Designing a nanobody against Salmonella YigZ

How does a binder grip a surface where small nonpolar side chains are interspersed with amides, hydroxyls and acids? This site on the IMPACT family protein YigZ from Salmonella enterica consists mostly of a helix and a neighbouring loop, and any polar group buried there needs a partner to replace the water it loses. All structures and binding effects here are computed, not measured.

The target sequence: MNQALRQLATQRKTPLTEYTLQCEYGQLAGIEALLGQFAGKIVSSDYQASVRLRVALPFAHVNVFSTKLADFSRGSLQLLAIEE

The starting nanobody: QVQLQESGGGLVQAGGSLRLSCAASERAERILSMGWFRQGPGKEREFAAAINWAGGNTYYADSVKGRFTISRDNDKNTVYLQMNSLKPDDTAVYYCAASRYYLTGGYYDESKYNYWGQGTQVTVSS

Modelled complex:
Amino acid sequence: MNQALRQLATQRKTPLTEYTLQCEYGQLAGIEALLGQFAGKIVSSDYQASVRLRVALPFAHVNVFSTKLADFSRGSLQLLAIEE
Amino acid sequence: QVQLQESGGGLVQAGGSLRLSCAASERAERILSMGWFRQGPGKEREFAAAINWAGGNTYYADSVKGRFTISRDNDKNTVYLQMNSLKPDDTAVYYCAASRYYLTGGYYDESKYNYWGQGTQVTVSS
């Protein structure tokens, strides 16, 4: 019970929603710059042959961010739901 | 995994209206978009409409644009398809589909949709 109230009390900032994004190393700087324009951030990165990112950004910004991400990448980058 | 439950199909006269619903349950957080496909008698299944959860932006097939409206209730993990000015050619089994992608293109491509409902019959009589 008290944990739910603490969560409500700490929601003064816009809550972020998280997504997965698979990209190439050369796209990292552009993705990070785009995230910054939309109050988002990279939560974690997994560096292998390509890069798997976990990104977070406000729910209200996801549409515009996703559109610019597709424009930036000629449609090759699309946000995915988090896998568990 | 994600379970999709369609409802609202039935028989309606040409010019009439019908509203379909599709509720997502069982790990609905795994989807970022939902849509509707339809398969008429003797035809291949085709895209009708889709909507993203975030931002609520929508996509429509040309054959339904202006007559069908897709909407969502994120709190209920449900999408609706309001079908107005129905024509006999709209007769089909309507399938709800859900995608793990946030759709910015390829919304008409069935391979983008990871989860499918069982379908609900819509019949439009002349």

Numbering runs sequentially along each chain, with no antibody scheme. Each candidate is built on the running best, initially the starting nanobody. Substitutions are always in the binder.

1. The first candidate combines R to Y at position 30 in CDR1 with Y to G at position 102 in CDR3. R30 grazes target A81 and E84, while Y102 packs on target V62, N63 and S66, hydrogen bonds to N63 and pairs its backbone with L79. The variant is predicted to bind far worse than the running best. No reliable pose emerges. Losing the ring at 102 is a plausible cause, but the substitutions cannot be separated.

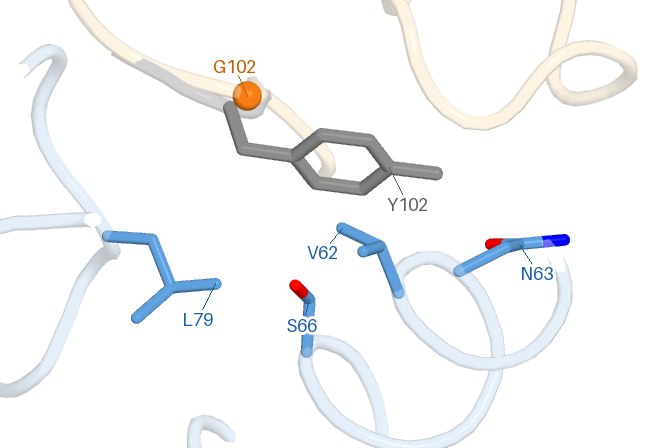
Y to G at position 102, overlaid on the earlier pose near target V62, N63, S66 and L79, with the old side chain gray, the new one orange and target residues blue. Only one of the repeated predictions is pictured each time, with dashes for its possible hydrogen bonds; the text goes by what most predictions agree on, which may be fewer bonds.

2. R to L at position 30 replaces that lightly engaged arginine on its own. Predicted binding surpasses that of the running best, so L30 is carried forward. It packs on target E83, although binder Y101 loses its packing on target Q78. A compact side chain may settle against the glutamate's carbon stem more easily than a flexible arginine.

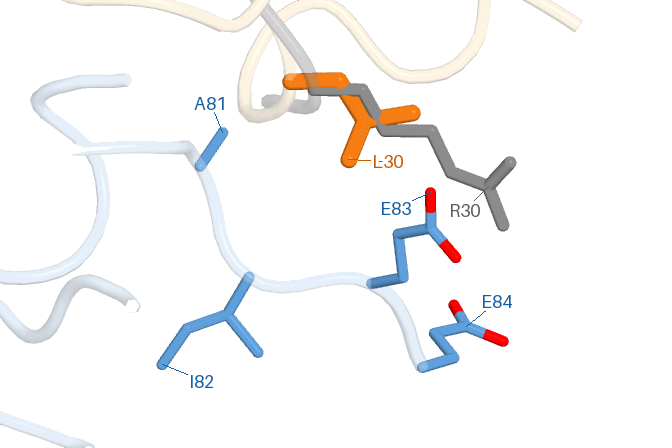
R to L at position 30, beside target A81, I82, E83 and E84.

3. I to K at position 31 changes a CDR1 residue that only brushes target M1. Expected affinity falls steeply, and the model cannot place the binder reliably. So faint a contact explains little, and the isoleucine may instead support the loop's shape.

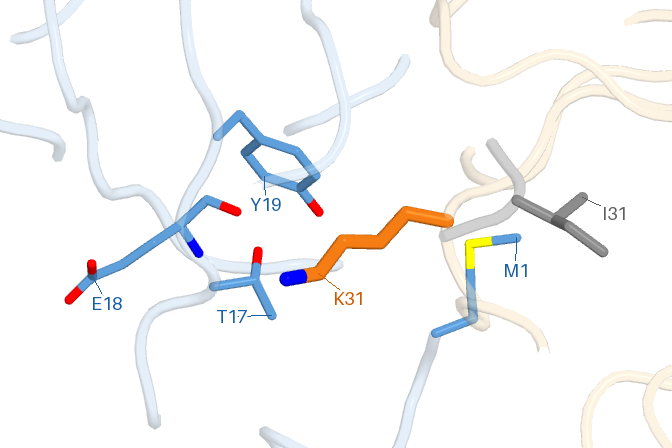
I to K at position 31, overlaid on the earlier pose near target M1, T17, E18 and Y19.

4. G to R at position 105 adds a side chain where the CDR3 backbone hydrogen bonds to target Q78. The modelled binder engages more tightly than the running best, and R105 is kept. It packs on target A70 and G75 and forms a salt bridge with D71, while binder N57 and T104 gain packing on target N63 and T67, respectively. Arginine seems to suit a small nonpolar patch with an acid beside it.

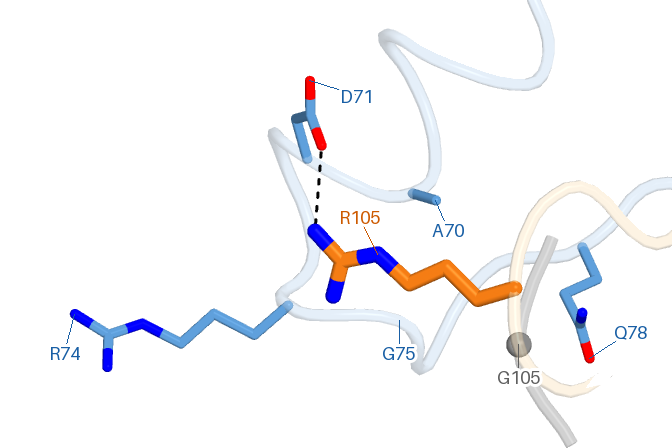
G to R at position 105, with target A70, D71, R74, G75 and Q78.

5. K to L at position 112 alters a CDR3 residue now in only marginal contact with target Q78. The prediction points to a weaker binder. Leucine is just as peripheral, so the contacts offer no clear explanation, though it cannot hydrogen bond to the glutamine as lysine does in the starting design.

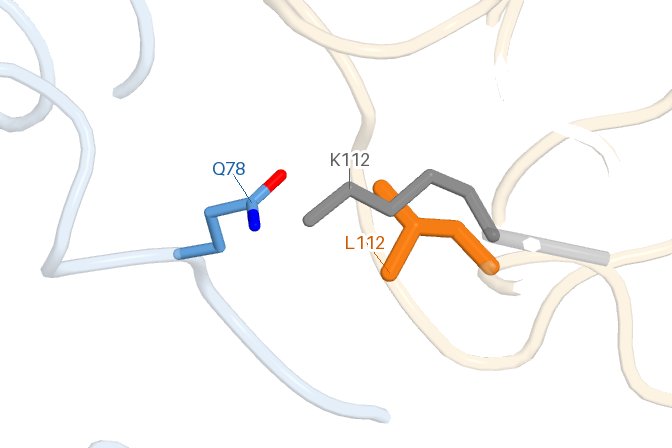
K to L at position 112, near target Q78.

6. Y to V at position 102 removes the ring lying against target V62, N63 and S66, along with its hydrogen bond to N63. According to the prediction, this variant binds much worse. Valine keeps the backbone pairing and packs on target V62, S66 and L79, and binder N52 gains a hydrogen bond to N63. However, binder L32 loses target L80 and binder A54 loses target F59. In this setting, the new contacts apparently fail to repay the losses.

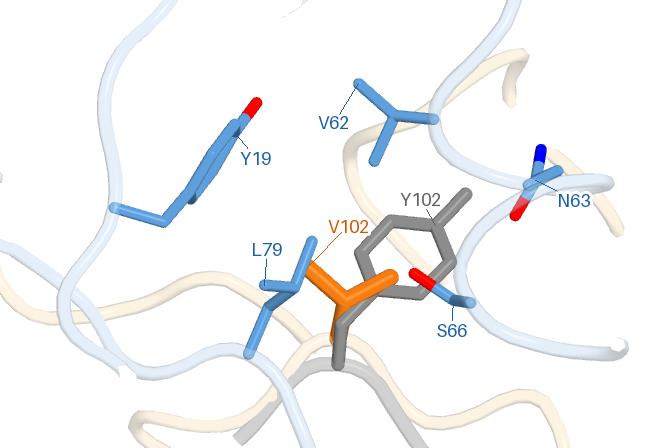
Y to V at position 102, among target Y19, V62, N63, S66 and L79.

7. R to K at position 105 swaps the cation that touches target A70, G75 and D71. Computed binding trails far behind the running best. Lysine retains the salt bridge and A70 packing, and its backbone hydrogen bonds to Q78, but the G75 contact goes. Charge alone looks insufficient, and arginine's broad, flat tip may matter.

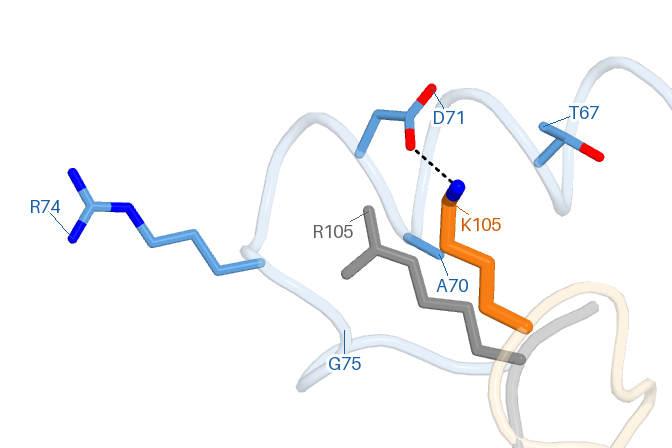
R to K at position 105, with target T67, A70, D71, R74 and G75.

8. G to L at position 55 puts a side chain on a CDR2 glycine whose backbone hydrogen bonds to target N63. Predicted affinity drops sharply. Leucine packs on target F59 and N63 without that bond, and binder T104 trades packing on target S66 for hydrogen bonds to T67. The loop may need a backbone shape that glycine adopts most easily.

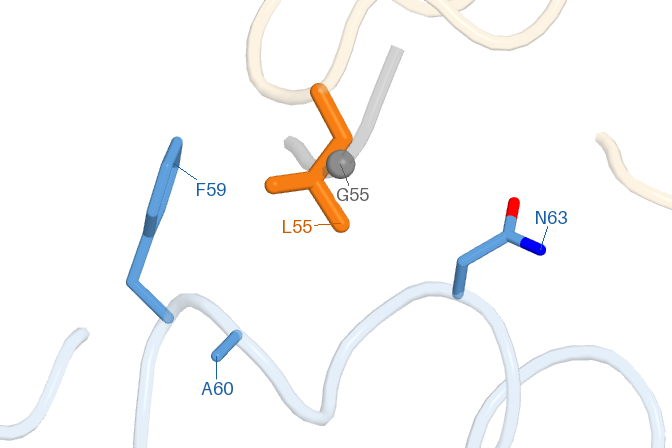
G to L at position 55, beside target F59, A60 and N63.

9. R to I at position 105 removes the charge facing target D71 and shortens the side chain resting on A70 and G75. This binder is expected to hold less tightly than the running best. Only the A70 packing survives. Isoleucine still fares less badly than lysine, which again suggests that the salt bridge is only part of arginine's value.

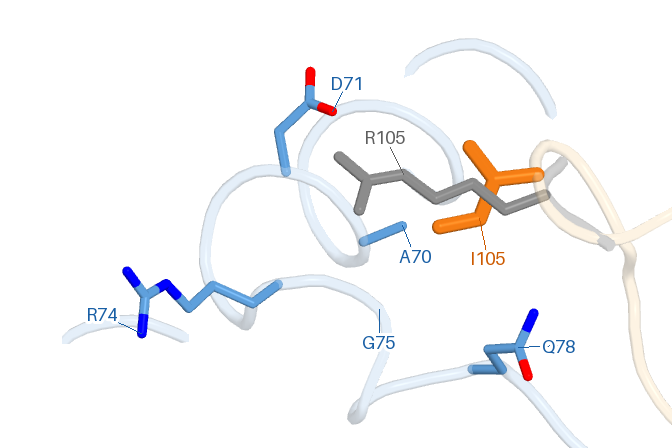
R to I at position 105, with target A70, D71, R74, G75 and Q78.

10. G to P at position 55 comes with R to D at position 105, changing the residues that hydrogen bond to target N63 and pair with target D71. The candidate is modelled as a far poorer binder, with no trustworthy pose. Proline could distort CDR2 and aspartate could repel D71, but neither can be singled out.

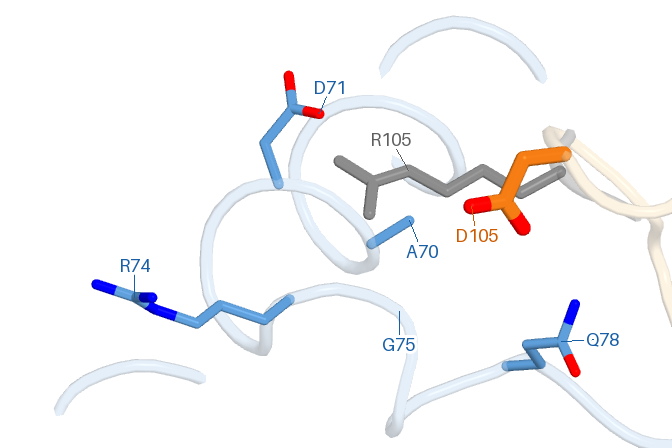
R to D at position 105, overlaid on the earlier pose near target A70, D71, R74, G75 and Q78.

11. N to W at position 57 in CDR2 accompanies Y to V at position 102. Both old residues pack on and hydrogen bond to target N63, and Y102 also contacts V62, S66 and L79. The pair is predicted to bind better than the running best, and both are carried forward. W57 packs on target N63 and V64, while V102 packs on Y19, V62 and L79 and keeps its backbone pairing. Binder N52 hydrogen bonds to target N63, and binder T104 leaves S66 to pack on N63 and hydrogen bond to the T67 backbone. The L80 and F59 contacts lost in candidate 6 go again. Only W57 distinguishes these two candidates, so it makes the difference when valine is present, perhaps by covering more of the helix. Whether V102 itself helps is unknown.

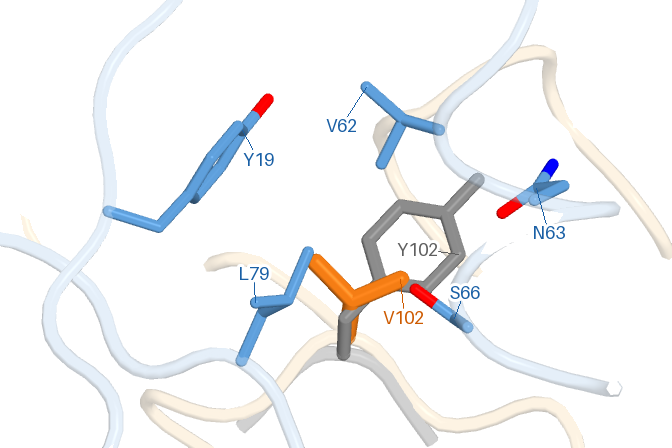
Y to V at position 102, among target Y19, V62, N63, S66 and L79.

12. L to F at position 32 enlarges the CDR1 residue packed on target Y19 and A81. Predicted binding falls short of the new running best. Phenylalanine touches the same partners, so the contacts leave this unexplained, though a rigid ring may fit less comfortably.

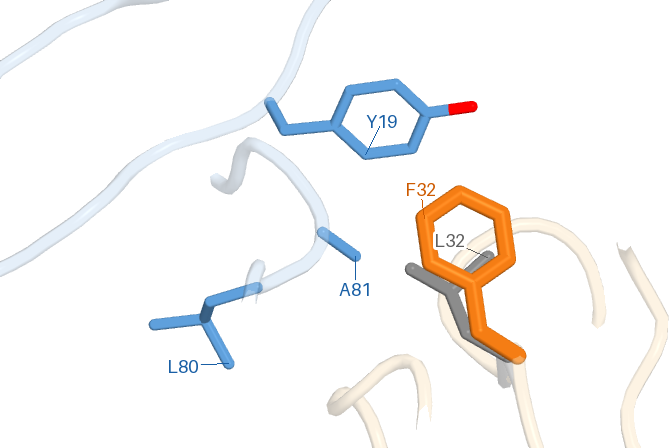
L to F at position 32, against target Y19, L80 and A81.

13. L to V at position 32 shortens that same contact with target Y19 and A81. Computed affinity declines heavily. Valine misses Y19 and hardly reaches A81, while binder R100 loses its packing on target E83 and one hydrogen bond to the A81 backbone. Leucine's length may help seat both loops.

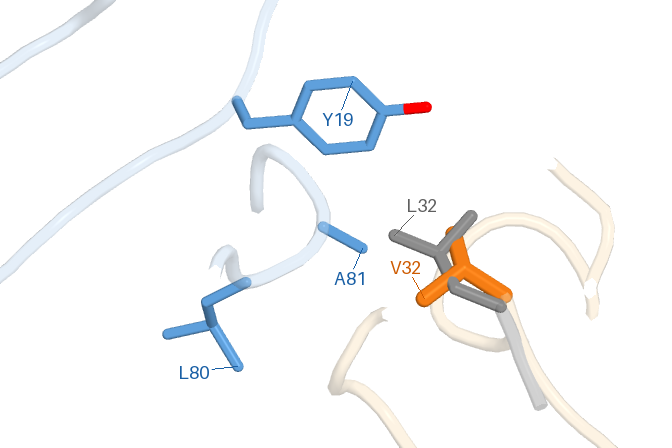
L to V at position 32, against target Y19, L80 and A81.

14. L to H at position 32 offers target Y19 and A81 a polar ring. The modelled binder grips far less tightly. Histidine reaches both, but R100 suffers the same losses as with valine, and binder K112 loses a hydrogen bond it has regained with target Q78. The position seems to need both leucine's shape and its nonpolar character.

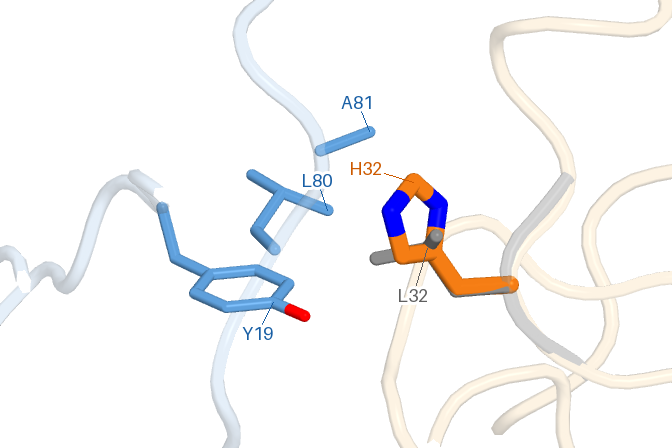
L to H at position 32, against target Y19, L80 and A81.

15. G to P at position 55 is paired with Y to W at position 101 in CDR3. G55 now skims target F59 and N63, and Y101 again packs on target Q78 as well as L80. The prediction is a much weaker binder. The pose shifts, with P55 meeting target T67 and W101 keeping tyrosine's partners. Binder A54 gains packing on target N63, but N52 and A54 lose their hydrogen bonds to it and W57 its packing. That implicates proline, without clearing the tryptophan at 101.

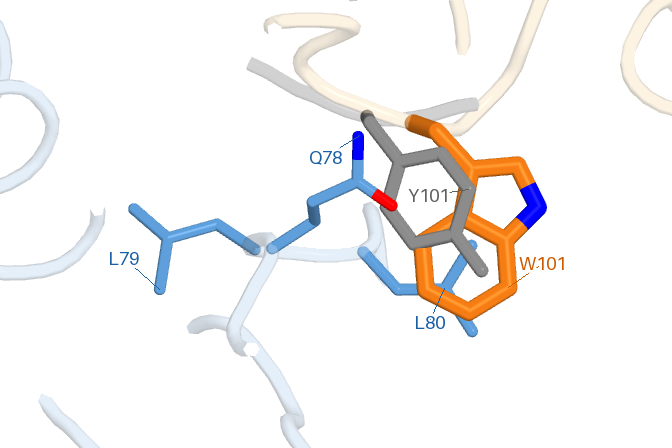
Y to W at position 101, beside target Q78, L79 and L80.

16. Y to H at position 101 places a smaller ring over target Q78 and L80. According to the model, this variant binds worse. Those contacts persist, but binder R100 and K112 each lose a hydrogen bond, to target A81 and Q78 respectively, and V102 leaves target Y19. A more polar ring may support CDR3 less well.

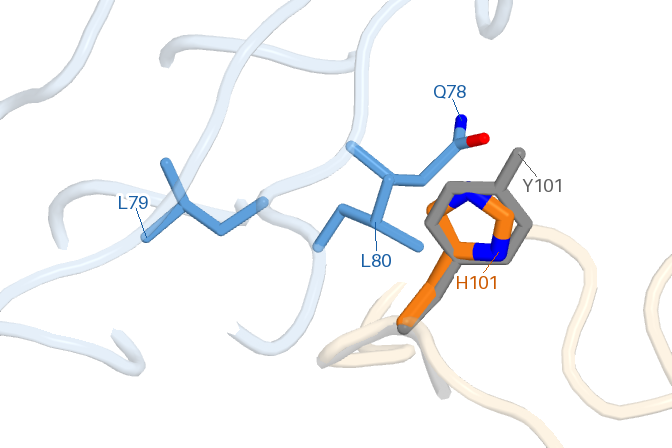
Y to H at position 101, beside target Q78, L79 and L80.

17. R to S at position 100 comes with L to T at position 103, both in CDR3. R100 packs on target L80 and E83, forms a salt bridge with E83 and hydrogen bonds to the A81 backbone through both its side chain and its backbone. L103 merely brushes target Q78. Predicted binding lags far behind the running best. S100 keeps only the backbone pairing, T103 stays marginal, and V102 picks up target S66. Losing arginine is the likelier cause, though it is not tested alone.

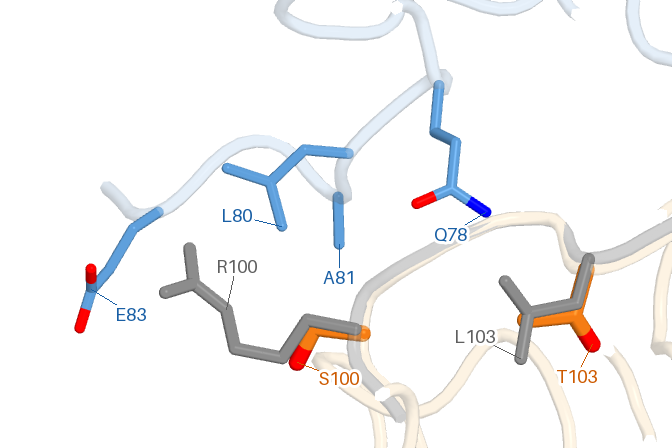
R to S at position 100 and L to T at position 103, with target Q78, L80, A81 and E83.

18. Y to F at position 101 removes the hydroxyl from the ring on target Q78 and L80. Expected affinity is about the same, and the running best keeps tyrosine. Phenylalanine preserves both contacts, suggesting that the ring does the work.

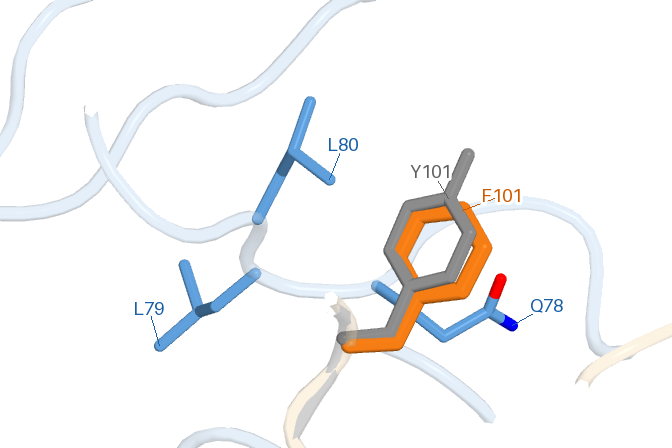
Y to F at position 101, beside target Q78, L79 and L80.

The overall best is candidate 11, carrying L30, W57, V102 and R105. It has a confidently modelled interface and is predicted to bind far better than the starting nanobody.

Its sequence: QVQLQESGGGLVQAGGSLRLSCAASERAELILSMGWFRQGPGKEREFAAAINWAGGWTYYADSVKGRFTISRDNDKNTVYLQMNSLKPDDTAVYYCAASRYVLTRGYYDESKYNYWGQGTQVTVSS

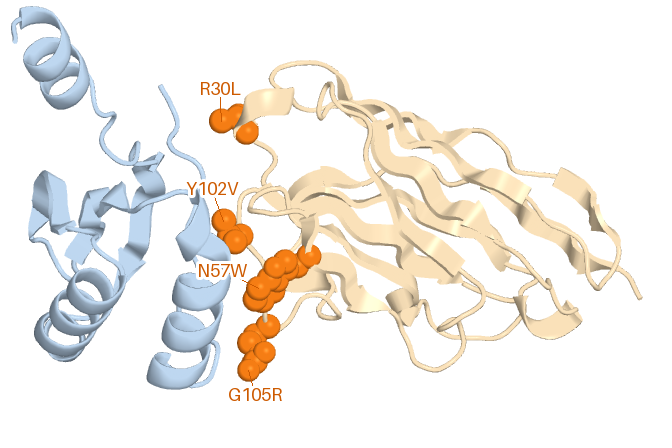
The final complex, with the target pale blue, the binder pale orange and side chains that differ from the start as orange spheres.

So what does this target want? Along its loop, the predictions favor backbone pairing from binder positions 100 and 102 to target A81 and L79. Around that pairing, they favor R100 reaching target E83, tyrosine or phenylalanine at 101 over target Q78 and L80, L32 against target Y19 and A81, and L30 on E83. Along the helix, they favor R105 at target A70 and D71, and W57 over target N63 and V64, with binder N52, A54 and T104 supplying hydrogen bonds to N63 and T67.

The predictions argue against valine at 102 without W57, rings or valine at 32, histidine at 101, and lysine or isoleucine at 105. They also favor leaving I31, G55 and K112 alone, however modest their contacts look.